Client: The target is a HEAT repeat domain-containing protein: MHWSLSERNNMDRPERSEFDSVDPAPPSENKDIVSLRTSLCNEKERMFLRMRALFSLRNIGGKEAVDALAAAFESDSALLKHEIAYVMGQMQDSSAVPHLIDRLADMNEDVMVRHEAAEALGAIGDRVAMATLEEYVNDESVVVAESCEVAIDLLDYVSSKRLDYSQ

The starting binder is a nanobody: QVQLQESGGGLVQAGGSLRLSCAASGFTVSTYFMGWYRQAPGKEREFVAWIFPSGATVYADSVKGRFTISRDNAKNTVYLQMNSLKPEDTAVYYCARDNSASVTGDLYWGQGTQVTVSS

A model of the two together, with the target as the first chain:
């Protein structure tokens, strides 16, 4: 069923950067998740407005917001799907992990989305993704393979509290 | 109507094998996150294995290398091949459709099938 969300959200996680980033679109002022999901999933809506919904959902957080974001993985837009995976990594909510595993493992998915899914799995820090990342570390796409390599190293770094790459 | 019907449970000696089946109706198994879960007496229900629309699989550490989840899309059926069974694997095994994209969080369970591993 669901993994124990409190247990997974209490595990050691990668540290967030001290640098702020600028979002491609300002979050929507609308805080209603059902309305935001509708806007996000509307293929006929302007991309800027879909992204405003996306970043509002990121800021709301929690499993319900993750579920709304994941619904838009059915989009025709690789750009939108990439941004969904990116913000899921920022949210560091383990409820996103199954969706990101599915995107990384879909060989028909755009490599832009697949590589970002791998990076997001590393950023979330949930080691349940390790086996999937290892499966694609030698992917035909170099950007996917390298993203998996970095994500594996990040998962190991957090677990060991130390990562020795001086060699 | 969505239905999940598990079968294949039973009594087996440690080291033995069983194959569980989950026949689904009312939806297509290949388009959903499908899983096997188990619940031992007095314990919480725990994750065993998932199979994703992409065909990817994920396993709990306790079963990795011994259990294999698979599906047959033509039969709309999900399987759990359980090898090298241990007494600790004794539990009721549930097939589930995970609807993680739903705002309401609706999950659909089968009725379960008992697996008992004797030492």
């Amino acid at each position: 069923m669901h993994w124990s969300l409190s247990e997974r959200n209490n595990m050691d996680r990668p540290e967030r950067s001290e640098f702020d980033s600028v979002d491609p679109a300002p979050p929507s002022e609308n805080k209603d998740i059902v309305s935001l999901r509708t806007s996000l999933c509307n293929e006929k809506e302007r991309m800027f407005l879909r992204m405003r919904a996306l970043f509002s959902l990121r800021n709301i957080g929690g499993k319900e917001a993750v579920d709304a974001l994941a619904a838009a993985f059915e989009s025709d837009s690789a750009l939108l799907k990439h941004e969904i995976a990116y913000v899921m990594g920022q949210m560091q909510d383990s409820s996103a992990v199954p969706h990101l595993i599915d995107r990384l493992a879909d060989m028909n998915e755009d490599v832009m989305v697949r590589h970002e899914a791998a990076e997001a799995l590393g950023a979330i820090g949930d080691r349940v993704a390790m086996a999937t990342l290892e499966e694609y570390v030698n992917d035909e796409s170099v950007v996917v393979a390298e993203s998996c390599e970095v994500a594996i190293d990040l998962l190991d770094y957090v677990s060991s509290k130390r990562l020795d790459y001086s060699q | 109507q969505v239905q999940l019907q598990e079968s294949g449970g039973g009594l087996v000696q440690a080291g033995g094998s069983l194959r569980l089946s989950c026949a689904a109706s009312g939806f297509t198994v290949s388009t959903y996150f499908m899983g096997w879960y188990r619940q031992a007496p007095g314990k919480e229900r725990e994750f065993v294995a998932w199979i994703f629309p992409s065909g990817a699989t994920v396993y709990a550490d306790s079963v990795k290398g011994r259990f294999t989840i698979s599906r047959d899309n033509a039969k709309n059926t999900v399987y759990l091949q359980m090898n090298s069974l241990k007494p600790e694997d004794t539990a009721v095994y549930y097939c589930a459709r995970d609807n993680s994209a739903s705002v309401t969080g609706d999950l659909y369970w089968g009725q379960g099938t008992q697996v008992t591993v004797s030492s």

Where do they meet?

Consultant: Mainly along a target helix bearing Pro98, His99, Ile101 and Asp102, which the binder's CDR1 and CDR2 loops cover. CDR3 reaches target Arg37 and His2. Numbering runs sequentially along each chain, without an antibody scheme. All structures and outcomes here are computed predictions, not measurements.

Client: Binder Phe52 in CDR2 rests on target Pro98, Ile101 and Asp102, while Ala101 in CDR3 grazes target Arg37, Asp67, Ala71 and His99. What happens to affinity with isoleucine in place of Phe52 and proline in place of Ala101?

Consultant: Predicted affinity falls sharply, and no reliable pose emerges. Isoleucine's branching near the backbone may fit poorly, but either substitution could be responsible. The starting design remains the parent, meaning the best so far.

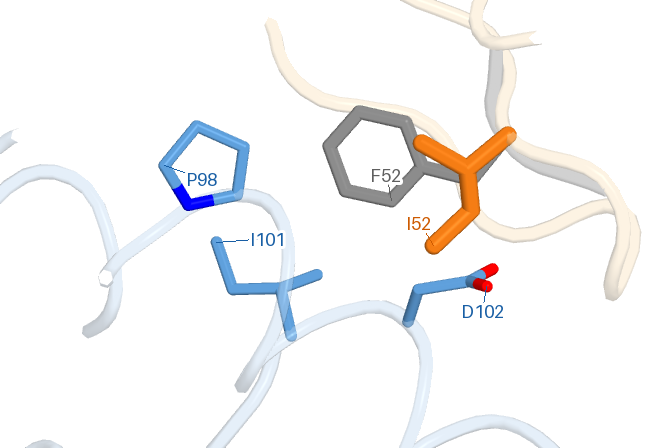
Isoleucine (orange) in place of Phe52 (gray), overlaid on the parent's pose, with target Pro98, Ile101 and Asp102 (blue). Here and below, any dashes link polar atoms that lie close in one sampled model; only those that persist from model to model count as bonds in the text.

Client: Binder Phe33 in CDR1 covers target Pro98, His99 and Asp102, and Pro53 in CDR2 touches that aspartate too. Does leucine in place of Phe33, with alanine in place of Pro53, strengthen binding?

Consultant: No, predicted binding gets much weaker, with no dependable complex. Two smaller side chains may leave the helix poorly covered.

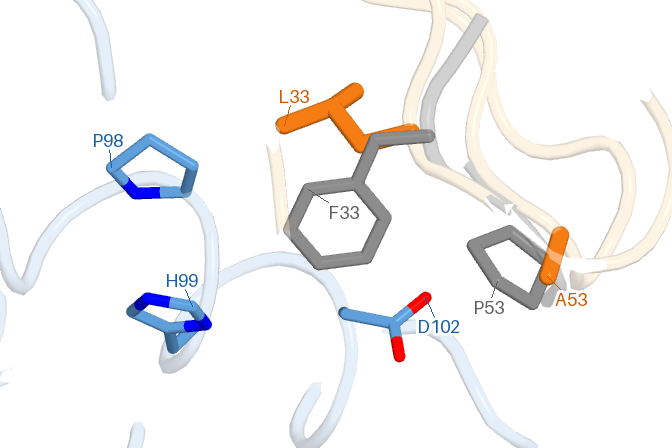
Leucine and alanine in place of Phe33 and Pro53, with target Pro98, His99 and Asp102.

Client: Binder Ser54 in CDR2 hydrogen-bonds to target Asp102 through side chain and backbone, and touches Ala105 and Asp106. What happens with glycine in place of Ser54 and glutamine in place of the binder's lightly engaged Ala101?

Consultant: Binding likely goes far down, and the pose is uncertain. Losing serine's hydroxyl is a plausible cause, though glutamine may contribute.

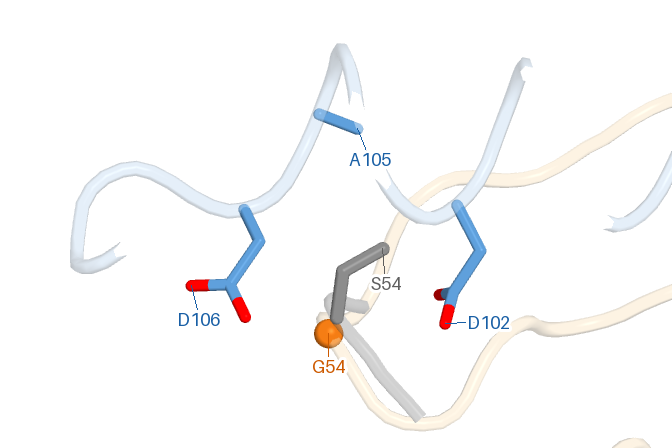
Glycine in place of Ser54, overlaid on the parent's pose, with target Asp102, Ala105 and Asp106.

Client: Binder Thr57 in CDR2 only brushes target Thr132. Does tryptophan in its place leave binding unchanged?

Consultant: No, predicted binding drops steeply, without a convincing pose. This edge of the interface may lack room for so large a ring.

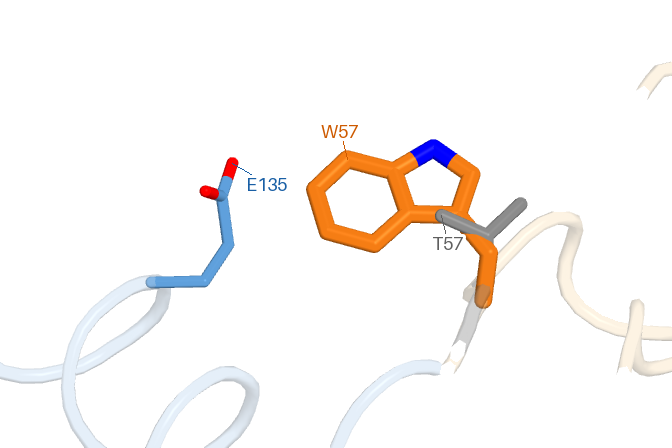
Tryptophan in place of Thr57, with target Glu135.

Client: Would the binder bind better or worse with just methionine in place of Ser54, the partner of target Asp102?

Consultant: Much worse, by prediction, with no settled pose. Methionine adds bulk and cannot replace the hydroxyl's hydrogen bond, suggesting this spot needs a small donor.

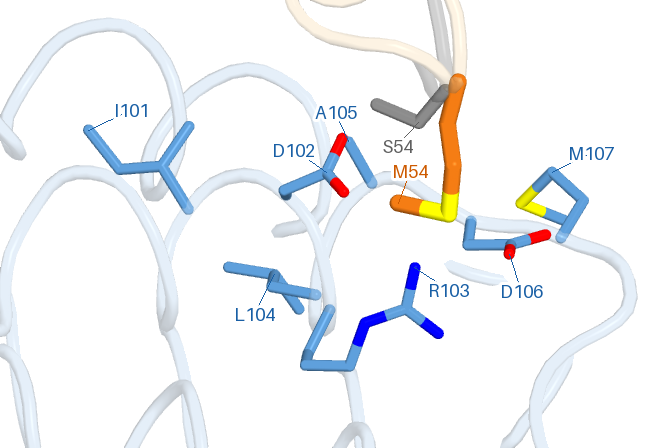
Methionine in place of Ser54, overlaid on the parent's pose, with target Ile101 through Met107.

Client: What happens to affinity with leucine in place of Phe52, the ring against target Pro98, Ile101 and Asp102?

Consultant: Predicted affinity rises, and this mutant becomes the parent. Leucine keeps the Ile101 and Asp102 contacts. Elsewhere, binder Tyr37 and Asp98 gain hydrogen bonds to the backbones of target His2 and Met1, respectively, and binder Trp50 meets Met1. Leucine's shape may let the binder settle more comfortably while keeping this spot hydrophobic.

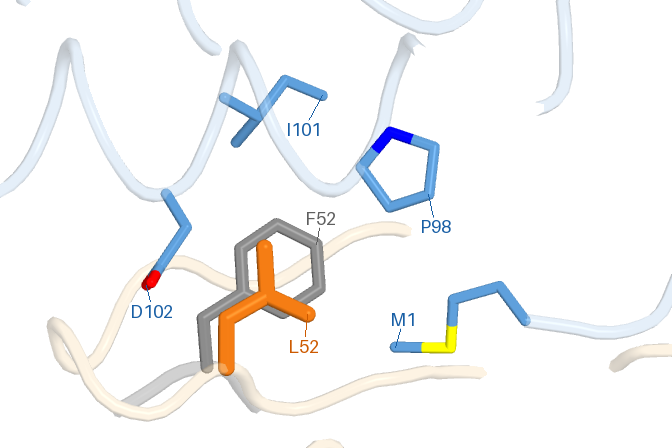
Leucine in place of Phe52, with target Met1, Pro98, Ile101 and Asp102.

Client: Binder Asp98 in CDR3 now touches and hydrogen-bonds to target Met1. Does methionine in its place strengthen binding?

Consultant: No, modelled binding gets far weaker, and the binder cannot be placed reliably. Losing the carboxylate may cost that bond or disturb the loop.

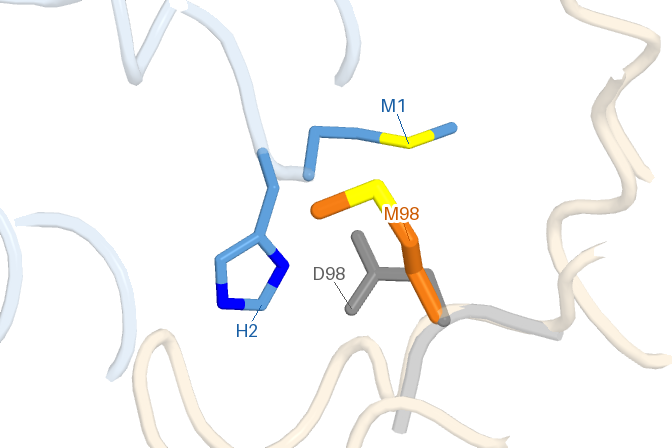
Methionine in place of Asp98, overlaid on the parent's pose, with target Met1 and His2.

Client: Binder Ser100 in CDR3 scarcely reaches target His99. What happens to binding with tryptophan in its place?

Consultant: It likely goes down, so the parent stays. The ring lies against target Lys63, Ser95 and Pro98, but the three recently gained contacts with Met1 and His2 disappear. The new packing apparently fails to repay that loss.

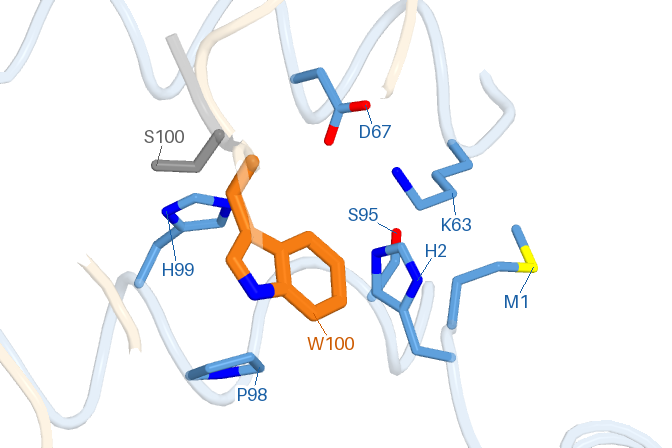
Tryptophan in place of Ser100, with target residues including Lys63, Ser95, Pro98 and His99.

Client: Binder Phe33 now touches target Met1, Pro98, His99 and Asp102, and binder Pro53 touches Asp102. Does tyrosine in place of Phe33, with arginine in place of Pro53, leave binding unchanged?

Consultant: No, predicted binding goes up, and both join the parent. Tyr33 hydrogen-bonds to target His99, while Arg53 forms a salt bridge with target Glu74 and a backbone hydrogen bond to Asp102. Binder Tyr37 and Asp98 lose their bonds to the target's N-terminus. The new polar pairings probably outweigh that, though neither substitution can take sole credit.

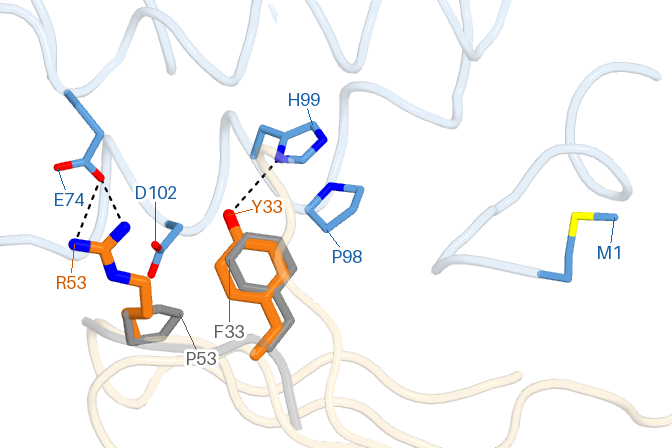
Tyrosine and arginine in place of Phe33 and Pro53, with target residues including Glu74, His99 and Asp102.

Client: Binder Ser100 now skims target Asp67 and His99, and the backbone of binder Ala101 bonds to target Arg37. Would binding be better or worse with tryptophan in place of Ser100 and proline in place of Ala101?

Consultant: Far better, by prediction, making this the parent. Trp100 hydrogen-bonds to the backbone of target Asp67 and nestles against Asp67, Ala70, Ala71 and His99. Pro101 keeps the Arg37 bond, and binder Arg45 and Val58 gain contacts with target Met1 and Ile101, respectively. The small alanines plausibly leave room for a broad ring. Tryptophan lands differently than in the earlier mutant, perhaps because proline stiffens the loop, or because Tyr33 and Arg53 are now present.

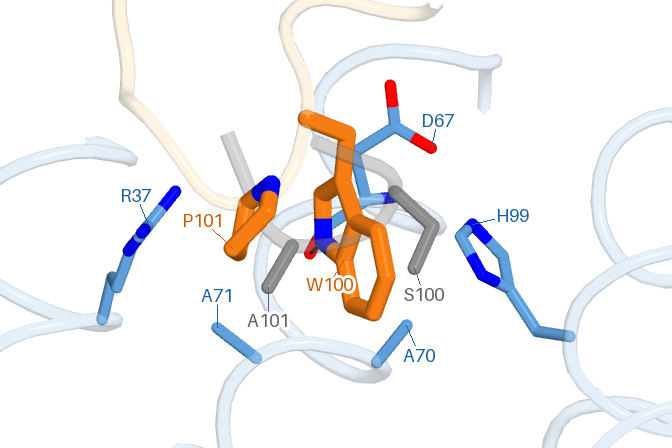
Tryptophan and proline in place of Ser100 and Ala101, with target Arg37, Asp67, Ala70, Ala71 and His99.

Client: Binder Tyr33 bonds to target His99, and binder Arg53 pairs with Glu74. What happens to affinity with phenylalanine in place of Tyr33 and lysine in place of Arg53?

Consultant: Computed affinity falls sharply. Phenylalanine keeps the packing and lysine the salt bridge, but the His99 hydrogen bond goes, as does binder Trp100's bond to Asp67. Ring and charge alone seem insufficient: the hydroxyl, arginine's geometry or both may matter.

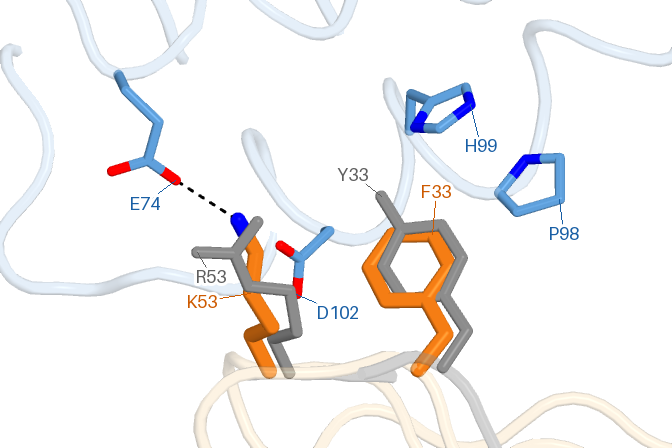
Phenylalanine and lysine in place of Tyr33 and Arg53, with target Glu74, Pro98, His99 and Asp102.

Client: Binder Thr31 in CDR1 has no lasting target contact, while Trp100 covers the patch around target Ala70. What happens with serine in place of Thr31 and threonine in place of Trp100?

Consultant: Binding likely goes far down. Neither new residue holds the target, the pose shifts, and binder Pro101 and Val103 release target Arg37. Losing the ring is the likelier cause, though this pair cannot establish that.

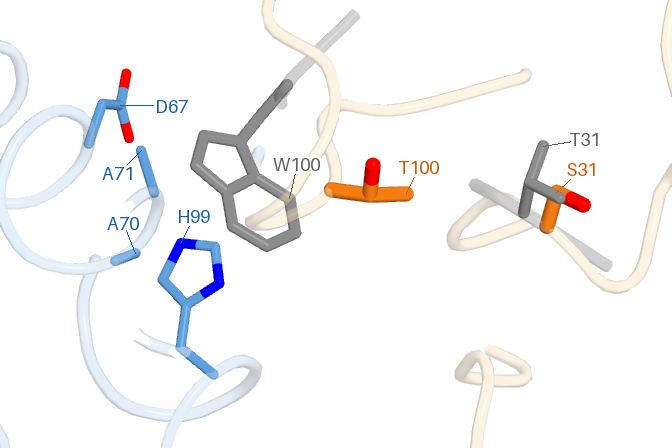
Threonine and serine in place of Trp100 and Thr31, with target Asp67, Ala70, Ala71 and His99.

Client: Does methionine alone in place of Trp100, on that same patch, leave binding unchanged?

Consultant: No, predicted binding drops greatly. Methionine finds no stable contact, although binder Pro101 picks up target Ala71 and binder Ser102 bonds to Arg37. A flexible hydrophobic chain apparently cannot replace tryptophan's flat face and hydrogen-bond donor.

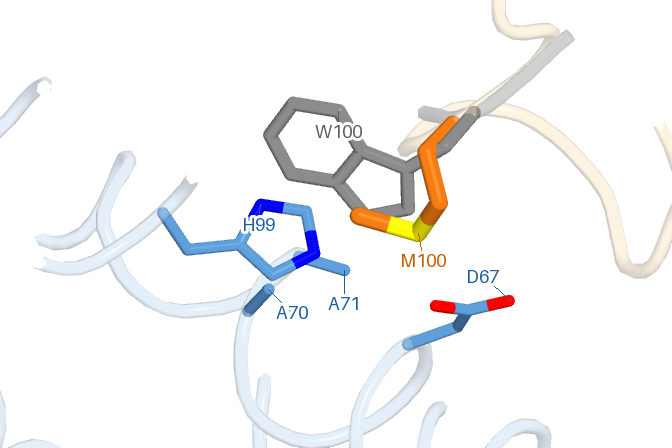
Methionine in place of Trp100, with target Asp67, Ala70, Ala71 and His99.

Client: Binder Leu52 now sits against target Pro98, Ile101 and Asp102, and Val103 in CDR3 against target Arg37. Would binding be better or worse with tryptophan in place of Leu52 and glutamine in place of Val103?

Consultant: Much worse, the prediction suggests, with no trustworthy pose. Tryptophan may crowd the helix, or glutamine may pack poorly against Arg37.

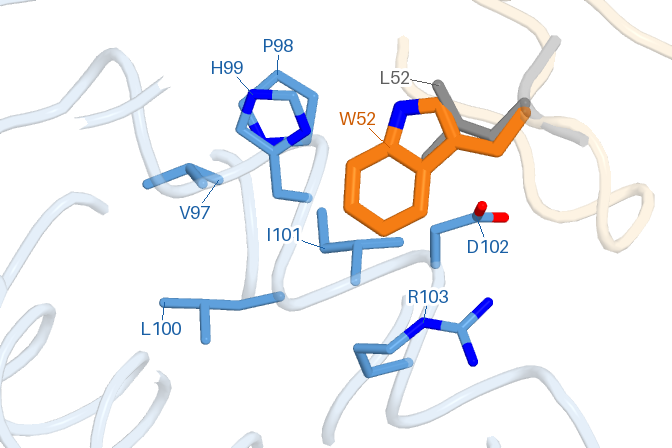
Tryptophan in place of Leu52, overlaid on the parent's pose, with target Val97 through Arg103.

Client: Binder Tyr33 covers target Pro98, His99 and Asp102, and binder Pro101 bonds to Arg37. Does alanine in place of Tyr33, with leucine in place of Pro101, strengthen binding?

Consultant: No, expected binding gets far weaker, and the pose is unresolved. Removing the ring and loosening CDR3 could each contribute.

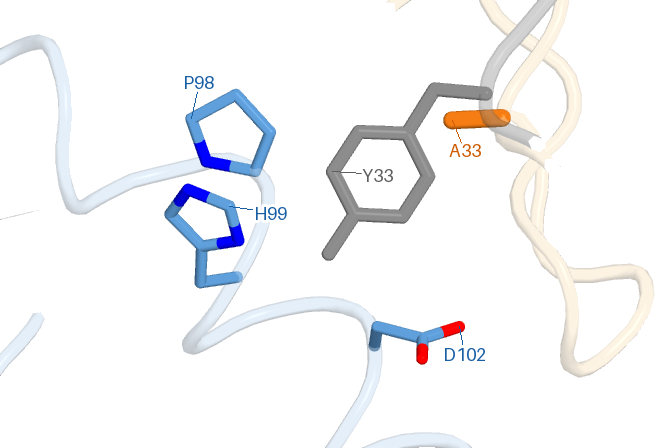
Alanine in place of Tyr33, with target Pro98, His99 and Asp102.

Client: Which design comes out best?

Consultant: The one carrying Tyr33, Leu52, Arg53, Trp100 and Pro101, predicted to bind far better than the start, with a confidently modelled interface: QVQLQESGGGLVQAGGSLRLSCAASGFTVSTYYMGWYRQAPGKEREFVAWILRSGATVYADSVKGRFTISRDNAKNTVYLQMNSLKPEDTAVYYCARDNWPSVTGDLYWGQGTQVTVSS

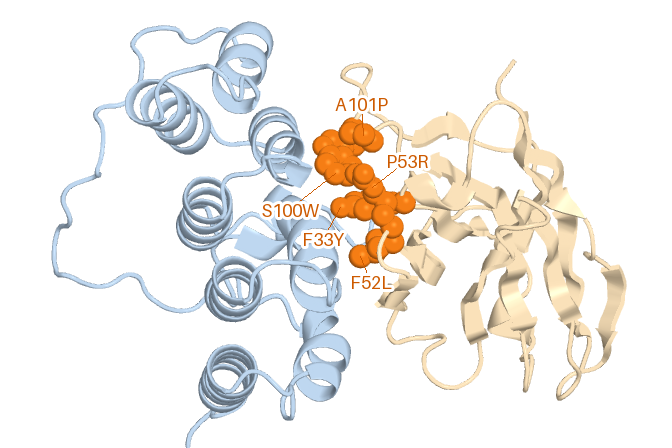
The final complex, with the target pale blue, the binder pale orange and the substituted side chains as orange spheres.

Client: What does this target want from a binder?

Consultant: Along the target helix from Pro98 to Asp102, the predictions favor a hydrogen-bonding aromatic at binder position 33, a medium hydrophobic leucine at 52 and a small hydroxyl at 54. On the neighboring helix, they favor arginine at 53 facing target Glu74, and tryptophan at 100 over target Ala70 and Ala71, accompanied by proline at 101. That tryptophan depends on context, since it hurts in an earlier parent.

They argue against methionine at binder positions 54, 98 or 100 and tryptophan at 57. Less certainly, because those substitutions come in pairs, they also disfavor shrinking 33 or putting isoleucine or tryptophan at 52.